A phenylalanine near the N-terminus of the target, a TrwC relaxase domain-containing protein from Pseudomonas, lies on a strand between two helices of the starting design, a 64-residue minibinder. The structures and binding effects described here are all model predictions, and experiments could disagree with them.

Target sequence (possibly one domain of the protein): MFNVTSIKGSNQYAAAGYYTAADDYYAKESPGEWQGIGAELLGLDGPIDQKELAKLFDGKLPNGELMPKPVNKETGQIVNRRMGLDLTFSAPKSVSMQALIAGDKDVVAAHDRAVTKAMEHVEKLAQTRRKEHGKSMLERTGNLIIGKFRHELSRAKDPQLHTHAVVVTACI

Starting binder: SRSRVDDADNPDYVRQFLRALERLKNGDPDPEDIPALDDLDDEEREQMMRQMRKLLRFFDDDDD

Modelled complex:
Amino acid sequence: MFNVTSIKGSNQYAAAGYYTAADDYYAKESPGEWQGIGAELLGLDGPIDQKELAKLFDGKLPNGELMPKPVNKETGQIVNRRMGLDLTFSAPKSVSMQALIAGDKDVVAAHDRAVTKAMEHVEKLAQTRRKEHGKSMLERTGNLIIGKFRHELSRAKDPQLHTHAVVVTACI
Amino acid sequence: SRSRVDDADNPDYVRQFLRALERLKNGDPDPEDIPALDDLDDEEREQMMRQMRKLLRFFDDDDD
């Protein structure tokens, strides 16, 4: 199953904490993983921590660039910053049980490879739809900053293998 | 047979997304034509189309 959710709110640190919090009841902890040419060009590597992600959600890039505050296109008013877009890839129950209960690491690896490939295609989509006169260099190229977080529990606490592929708004 | 090998290496729930995305990249698909995935019923296909529209709007708009 695939879902797209806008990441909104006024507390960048709390929002980042939702993604970076460990959820490793069945499999080993996933510290988060960077993806995308935007992340690569900015030198983002290694595990994703809450403070680092919170800065990106606040529009603070590692190169010192500060992204402009978003505005409502109809009113011109400054609105709550949209922090990013959460593309969630959720395995069906049978796949989740095989991965998490049966401990099948090959199923988890296949899930991770597929999400990586999916997000490569999303980045190519962004590049073809780049805003030539966009406000930032990343908007003008369509190169993305993506943080990937694999979690293991649904909101109902059932086994659910899923990955949040978070596209940070600062790159779009 | 090639589909069965692809299922082992590329989970259905991600493969469905990739097929939907590929059709959007190659044209402006009619929502009714996205995608003839044999394993999606009408409700699942409509849900996928809603998510694809959200994705496209995200790249086209600053804040919706």

The binder's second helix rests mainly on the target helix that carries A114, A118 and H121. Its third helix runs from target F2 toward L85 and R129, ending in an acidic tail. Each trial makes substitutions in the parent, the best binder so far, and is judged against it.

The first trial is L18F/Q47E. Binder L18, in the second helix, rests on target A118 and H121, while Q47, in the third, hydrogen bonds to target N3 and the backbone of F2. With both introduced, predicted affinity falls sharply. The variant has no reliable pose. Glutamate lacks glutamine's side-chain hydrogen bond donor and phenylalanine adds bulk, so either could be responsible.

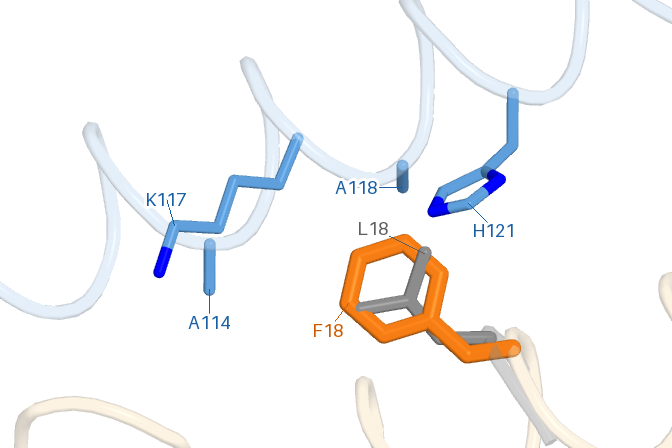
L18F beside target A114, K117, A118 and H121, with the old side chain gray, the new one orange and target residues blue. Dashes in these pictures mark polar contacts in a single prediction; the description keeps to bonds found in a majority of the models.

F59L alters a third-helix ring that sits against target V122, L125, A126 and L144. The substitution spares predicted affinity, and the parent stays. Leucine keeps L125 and A126 but misses the other two. Binder F58 gains target T169, while binder L55 and L56 lose target L125. A smaller hydrophobic side chain apparently suffices here.

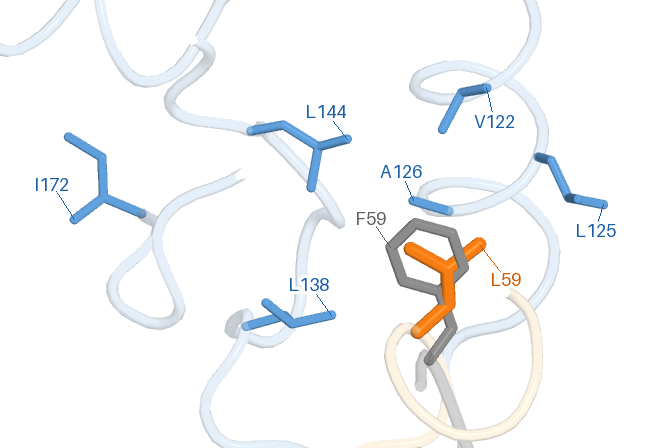
F59L among target V122, L125, A126 and L144.

Next is L18M/F58I/D61E. Besides L18, this changes binder F58, which lies on target R82, G84, L85, V167 and I172, and the tail residue D61, which only grazes target R82 and K131. When the variant is modeled, the complex is destabilized, and its placement is uncertain. A short, branched isoleucine may cover the F58 patch poorly, though its effect cannot be separated from the others.

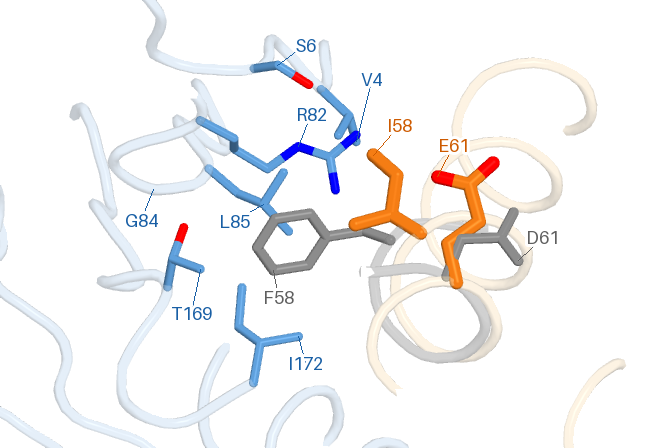
F58I and D61E with target R82, G84, L85, T169 and I172.

In F17L/D60Y, the old F17 reaches from the second helix to target F2, F89, A118 and V122, and binder D60 forms a salt bridge with target R129. With these substitutions, predicted affinity drops steeply, and no dependable pose emerges. Shrinking a ring within a hydrophobic cluster and removing a charge pair are both plausible costs.

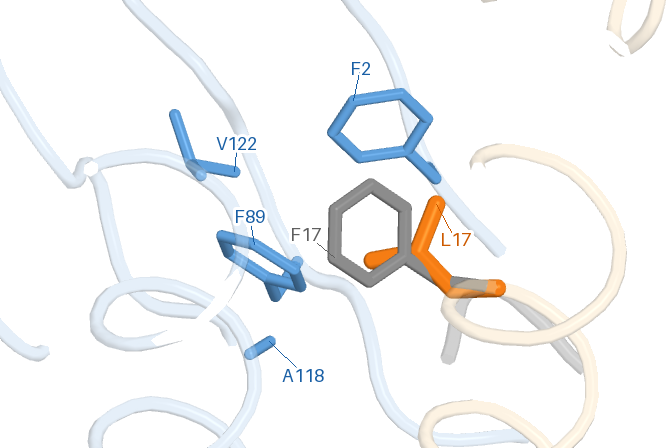
F17L among target F2, F89, A118 and V122.

L18I/L55Q/F58Y revisits L18 and F58 and adds binder L55, which nestles against target L87, V122 and L125. The combination severely compromises predicted affinity, leaving the binding mode unresolved. Glutamine and tyrosine each bring a polar group to a largely nonpolar surface, where burial may be costly, and isoleucine fits helices less readily than leucine. The trial does not tell these effects apart.

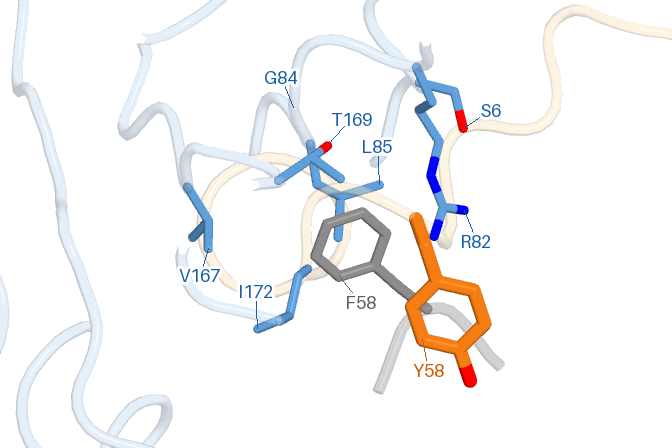
F58Y, laid onto the parent's pose, near target R82, G84, L85, V167 and I172.

V14L/D60F changes binder V14, a second-helix residue touching target A114, along with D60, the partner of target R129. The modeled complex is destabilized. L14 reaches target F89 as well as A114, and F60 lies against R129 with no charge to pair with it. Binder Y13, M48 and L56 also lose packing against target H111, F2 and L125, respectively. The missing salt bridge is a reasonable suspect, since the D60Y variant also fares poorly, but neither trial isolates it.

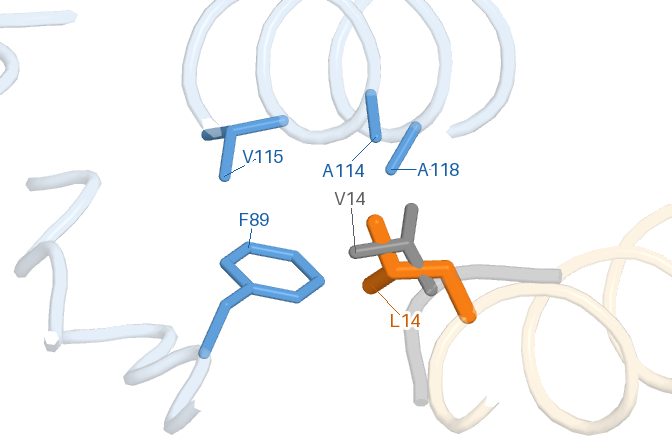
V14L near target F89, A114, V115 and A118.

The next trial is Y13L/Q51L/F59H. Binder Y13 covers target S90, A91, P92 and H111 and hydrogen bonds to that histidine. Binder Q51 touches target F2 and N3 and bonds to the backbone of V4, and F59 occupies the patch around target L125. Predicted affinity falls a long way, with no trustworthy pose. The leucines cannot make those side-chain hydrogen bonds, and histidine is polar for the F59 patch, so several losses may add up.

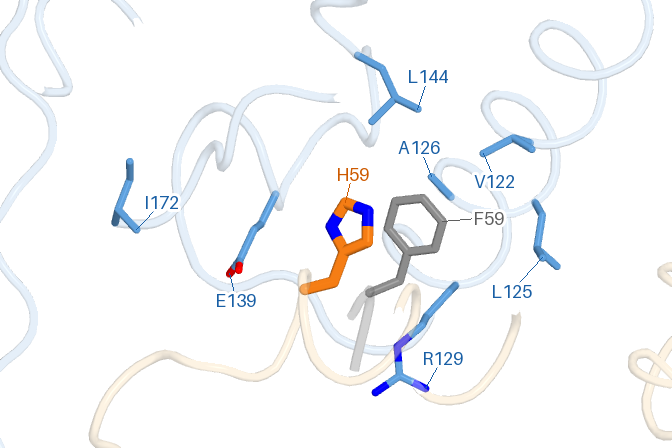
F59H among target V122, L125, A126, R129 and L144.

L18F/D61G/D62E pairs another change at L18, over target A118 and H121, with two in the tail, where D61 makes only glancing contact and D62 sits near the like-charged target E139. The set compromises predicted affinity. F18 keeps its neighbors and adds target K117, G61 brushes target K131, and E62 makes a backbone hydrogen bond with target R82. These contacts do not explain the decline.

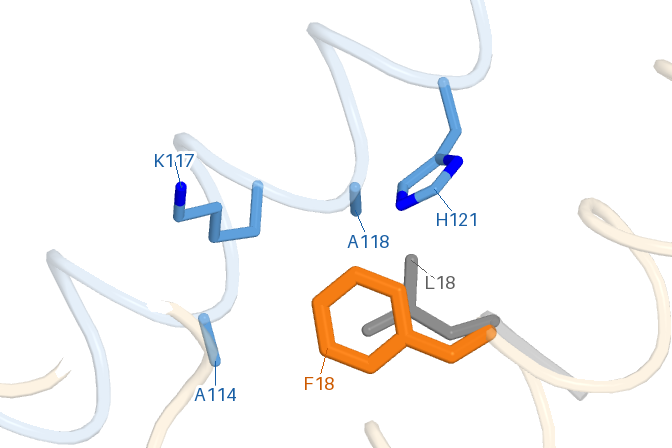
L18F against target A114, K117, A118 and H121.

F58W/F59L/D61G replaces both third-helix rings, centered on target L85 and L125 respectively, and the loosely engaged D61. When it is modeled, the complex is essentially unaffected, and the parent is retained. W58 keeps target G84, L85 and V167 and trades R82 and I172 for T169. L59 again holds target L125 and A126, and G61 skims R82. Elsewhere, binder D9 pairs with target R113 and M52 meets target F2, while L55 loses target L125. The patch under position 58 seems to have room for a larger ring.

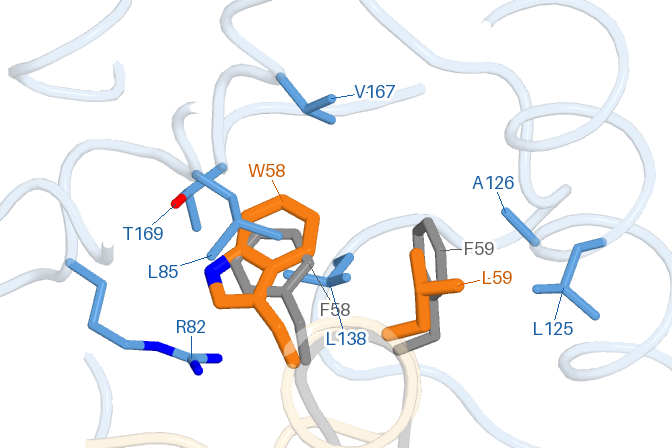
F58W and F59L with target L85, L125, A126, V167 and T169.

K25Q/F58R/D61P changes F58 on its hydrophobic patch, D61 in the tail, and binder K25, which just reaches target H121 and L125. With these in place, predicted affinity plunges, and the binder cannot be placed with confidence. Arginine would bring a positive charge onto nonpolar residues and close to target R82, a likely penalty, although proline may also constrain the tail.

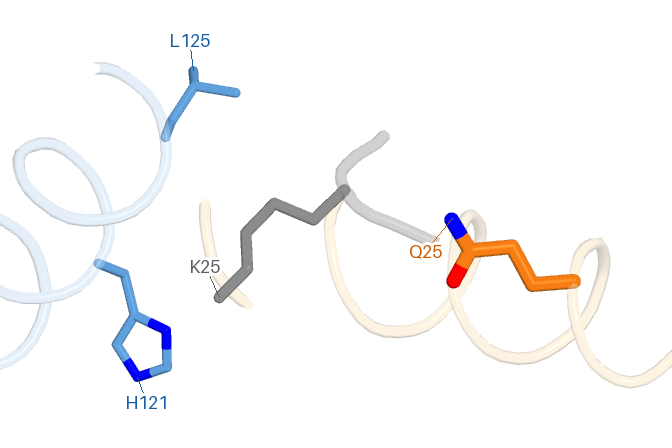
K25Q, laid onto the parent's pose, near target H121 and L125.

R4D reverses a charge in the binder's first helix, where R4 has no lasting contact with the target. The substitution boosts predicted affinity, and this variant becomes the parent. D4 touches and hydrogen bonds to target H121, despite the nearby like charge of target E120. Binder S1 gains a backbone hydrogen bond with H121, and binder D7 and D61 form salt bridges with target K117 and R82, respectively. Removing a positive charge near K117 probably helps the first helix settle against the target.

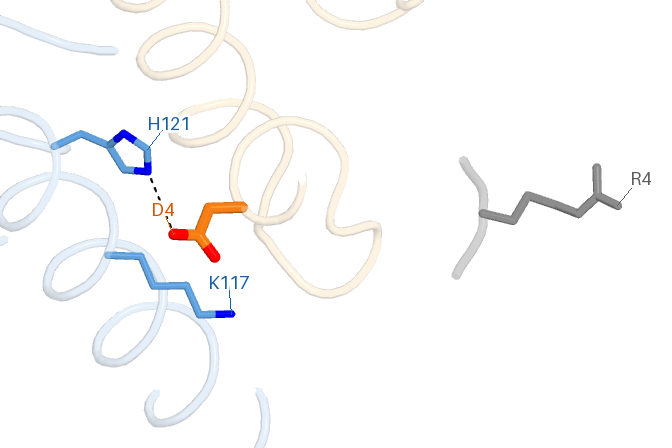
R4D near target K117 and H121, with the old binder laid onto the new pose.

V14I/Q47H is made on the R4D parent, in which V14 touches target A114 and Q47 bonds to target N3 and the F2 backbone. The modeled complex is stabilized, and both substitutions carry forward. I14 extends to target F89, and H47 preserves the hydrogen bonds. The added hydrophobic contact may help, but leucine also reaches F89 in the weaker V14L/D60F variant, so that contact guarantees nothing, and H47 may share the credit.

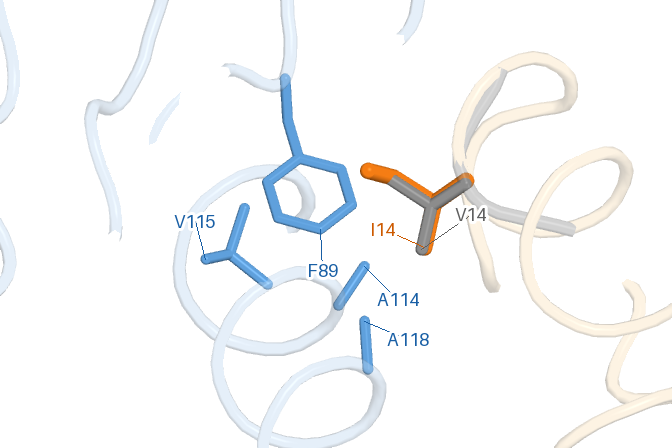
V14I near target F89, A114, V115 and A118.

N10M/D61G/D62E follows. In the current parent, loop residue N10 touches target A114, D61 grazes target K131, and D62 forms a salt bridge with that lysine. With the three introduced, predicted affinity rises, giving a new parent. M10 spans target A114 and K117, while G61 and E62 make backbone hydrogen bonds with target R81 and R82, respectively. Binder D4 gains a salt bridge with K117, Q51 packs against target V4, and F59 reaches target I172, though some packing on target A110, H111 and H121 is lost. Methionine plausibly suits the nonpolar stem of K117. The same tail substitutions accompany a decline alongside L18F, which casts suspicion on F18, although the parents differ.

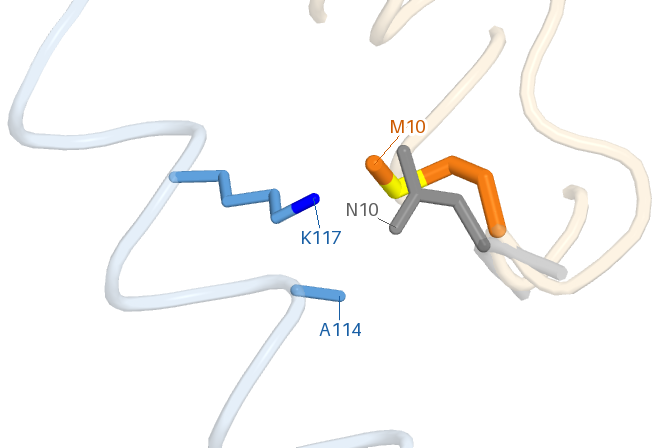
N10M beside target A114 and K117.

D30N/F59L combines a binder loop position that has no persistent target contact with F59, now touching target V122, L125, A126, L144 and I172. The pair spares predicted affinity and is not adopted. N30 stays clear of the target, and L59 again keeps only L125 and A126. Binder I14 gains target V115 and L21 gains target L125, while F58 loses target I172. Small adjustments like these may offset the smaller side chain.

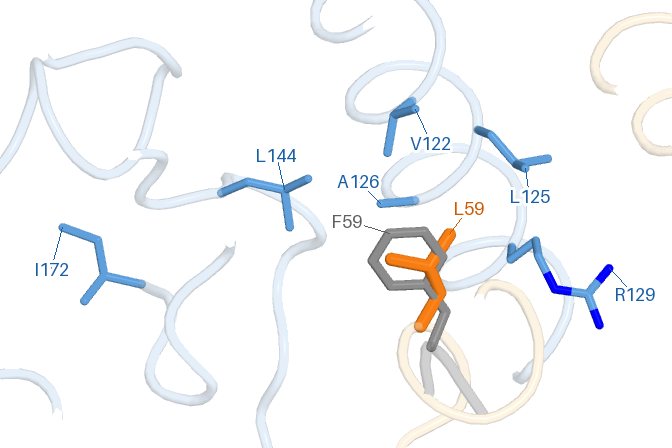
F59L among target V122, L125, A126, L144 and I172.

In M10E/L21T, the old M10 lies across target A114 and K117, and L21, in the second helix, rests on target H121 and V122. When the pair is modeled, the complex is destabilized. E10 forms a salt bridge with K117, and T21 hydrogen bonds to H121 but no longer reaches V122. Binder D4 loses its own bond to H121, and M52 and F58 lose target F2 and I172, respectively. The new polar interactions apparently fail to repay the lost packing, though either substitution could dominate.

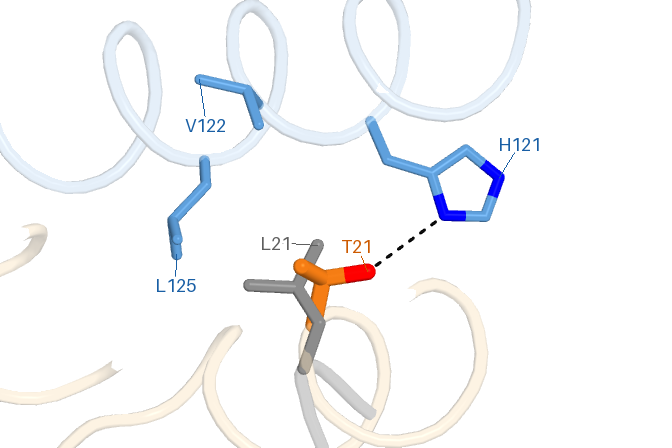
L21T near target H121, V122 and L125.

K25R/P35S changes binder K25, which in this parent hydrogen bonds to target H121, and P35, a loop residue with no stable target contact. Predicted affinity holds steady, and the parent stands. R25 trades the hydrogen bond for packing on target L125, and S35 remains uninvolved. Binder Q51 loses packing on target V4, and F58 on target G84. Either long, basic side chain seems acceptable at position 25.

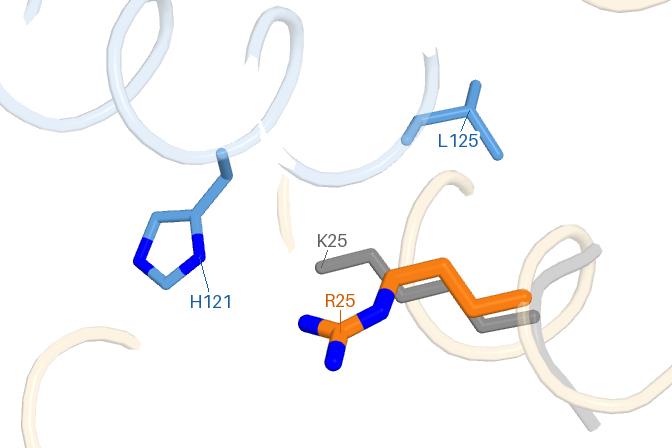
K25R beside target H121 and L125.

The best design overall is R4D/N10M/V14I/Q47H/D61G/D62E. It is predicted to bind far better than the starting design, with a confidently modeled interface.

Final binder: SRSDVDDADMPDYIRQFLRALERLKNGDPDPEDIPALDDLDDEEREHMMRQMRKLLRFFDGEDD

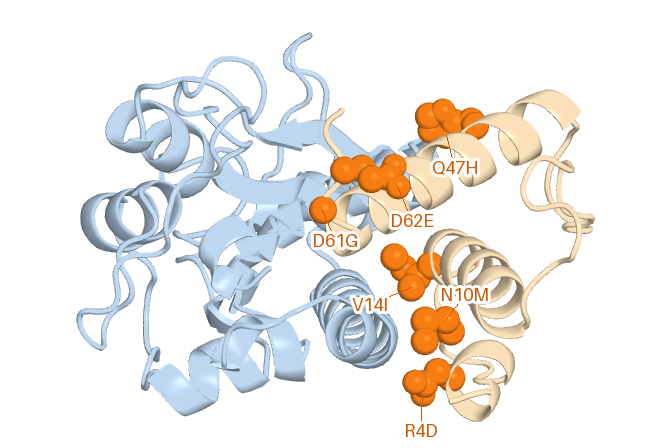
The final complex, with the target pale blue, the binder pale orange and side chains that differ from the start as orange spheres.

For this target, the predictions favor a hydrophobic center with polar partners at its edges. Binder F17, I14, L18 and L21 cover the target surface from F2 and F89 to H121 and V122, with M10 on target A114 and K117, and L55 on target L87. Position 58 does best with phenylalanine or tryptophan over target L85 and V167, while position 59 accepts phenylalanine or leucine against target L125 and A126.

Around the edges, the predictions favor aspartate at binder position 4, near target K117 and H121, which is the only gain traced to a single substitution. They also favor keeping D60 opposite target R129, an acidic tail near target K8 and R82, Y13 at target H111, and hydrogen bonding side chains such as H47 and Q51 along target F2 to V4. Changes to avoid are replacing L18, shrinking F17, removing the charge at position 60, and putting polar groups at binder positions 21, 55, 58 or 59, though each of these warnings rests on variants with several substitutions.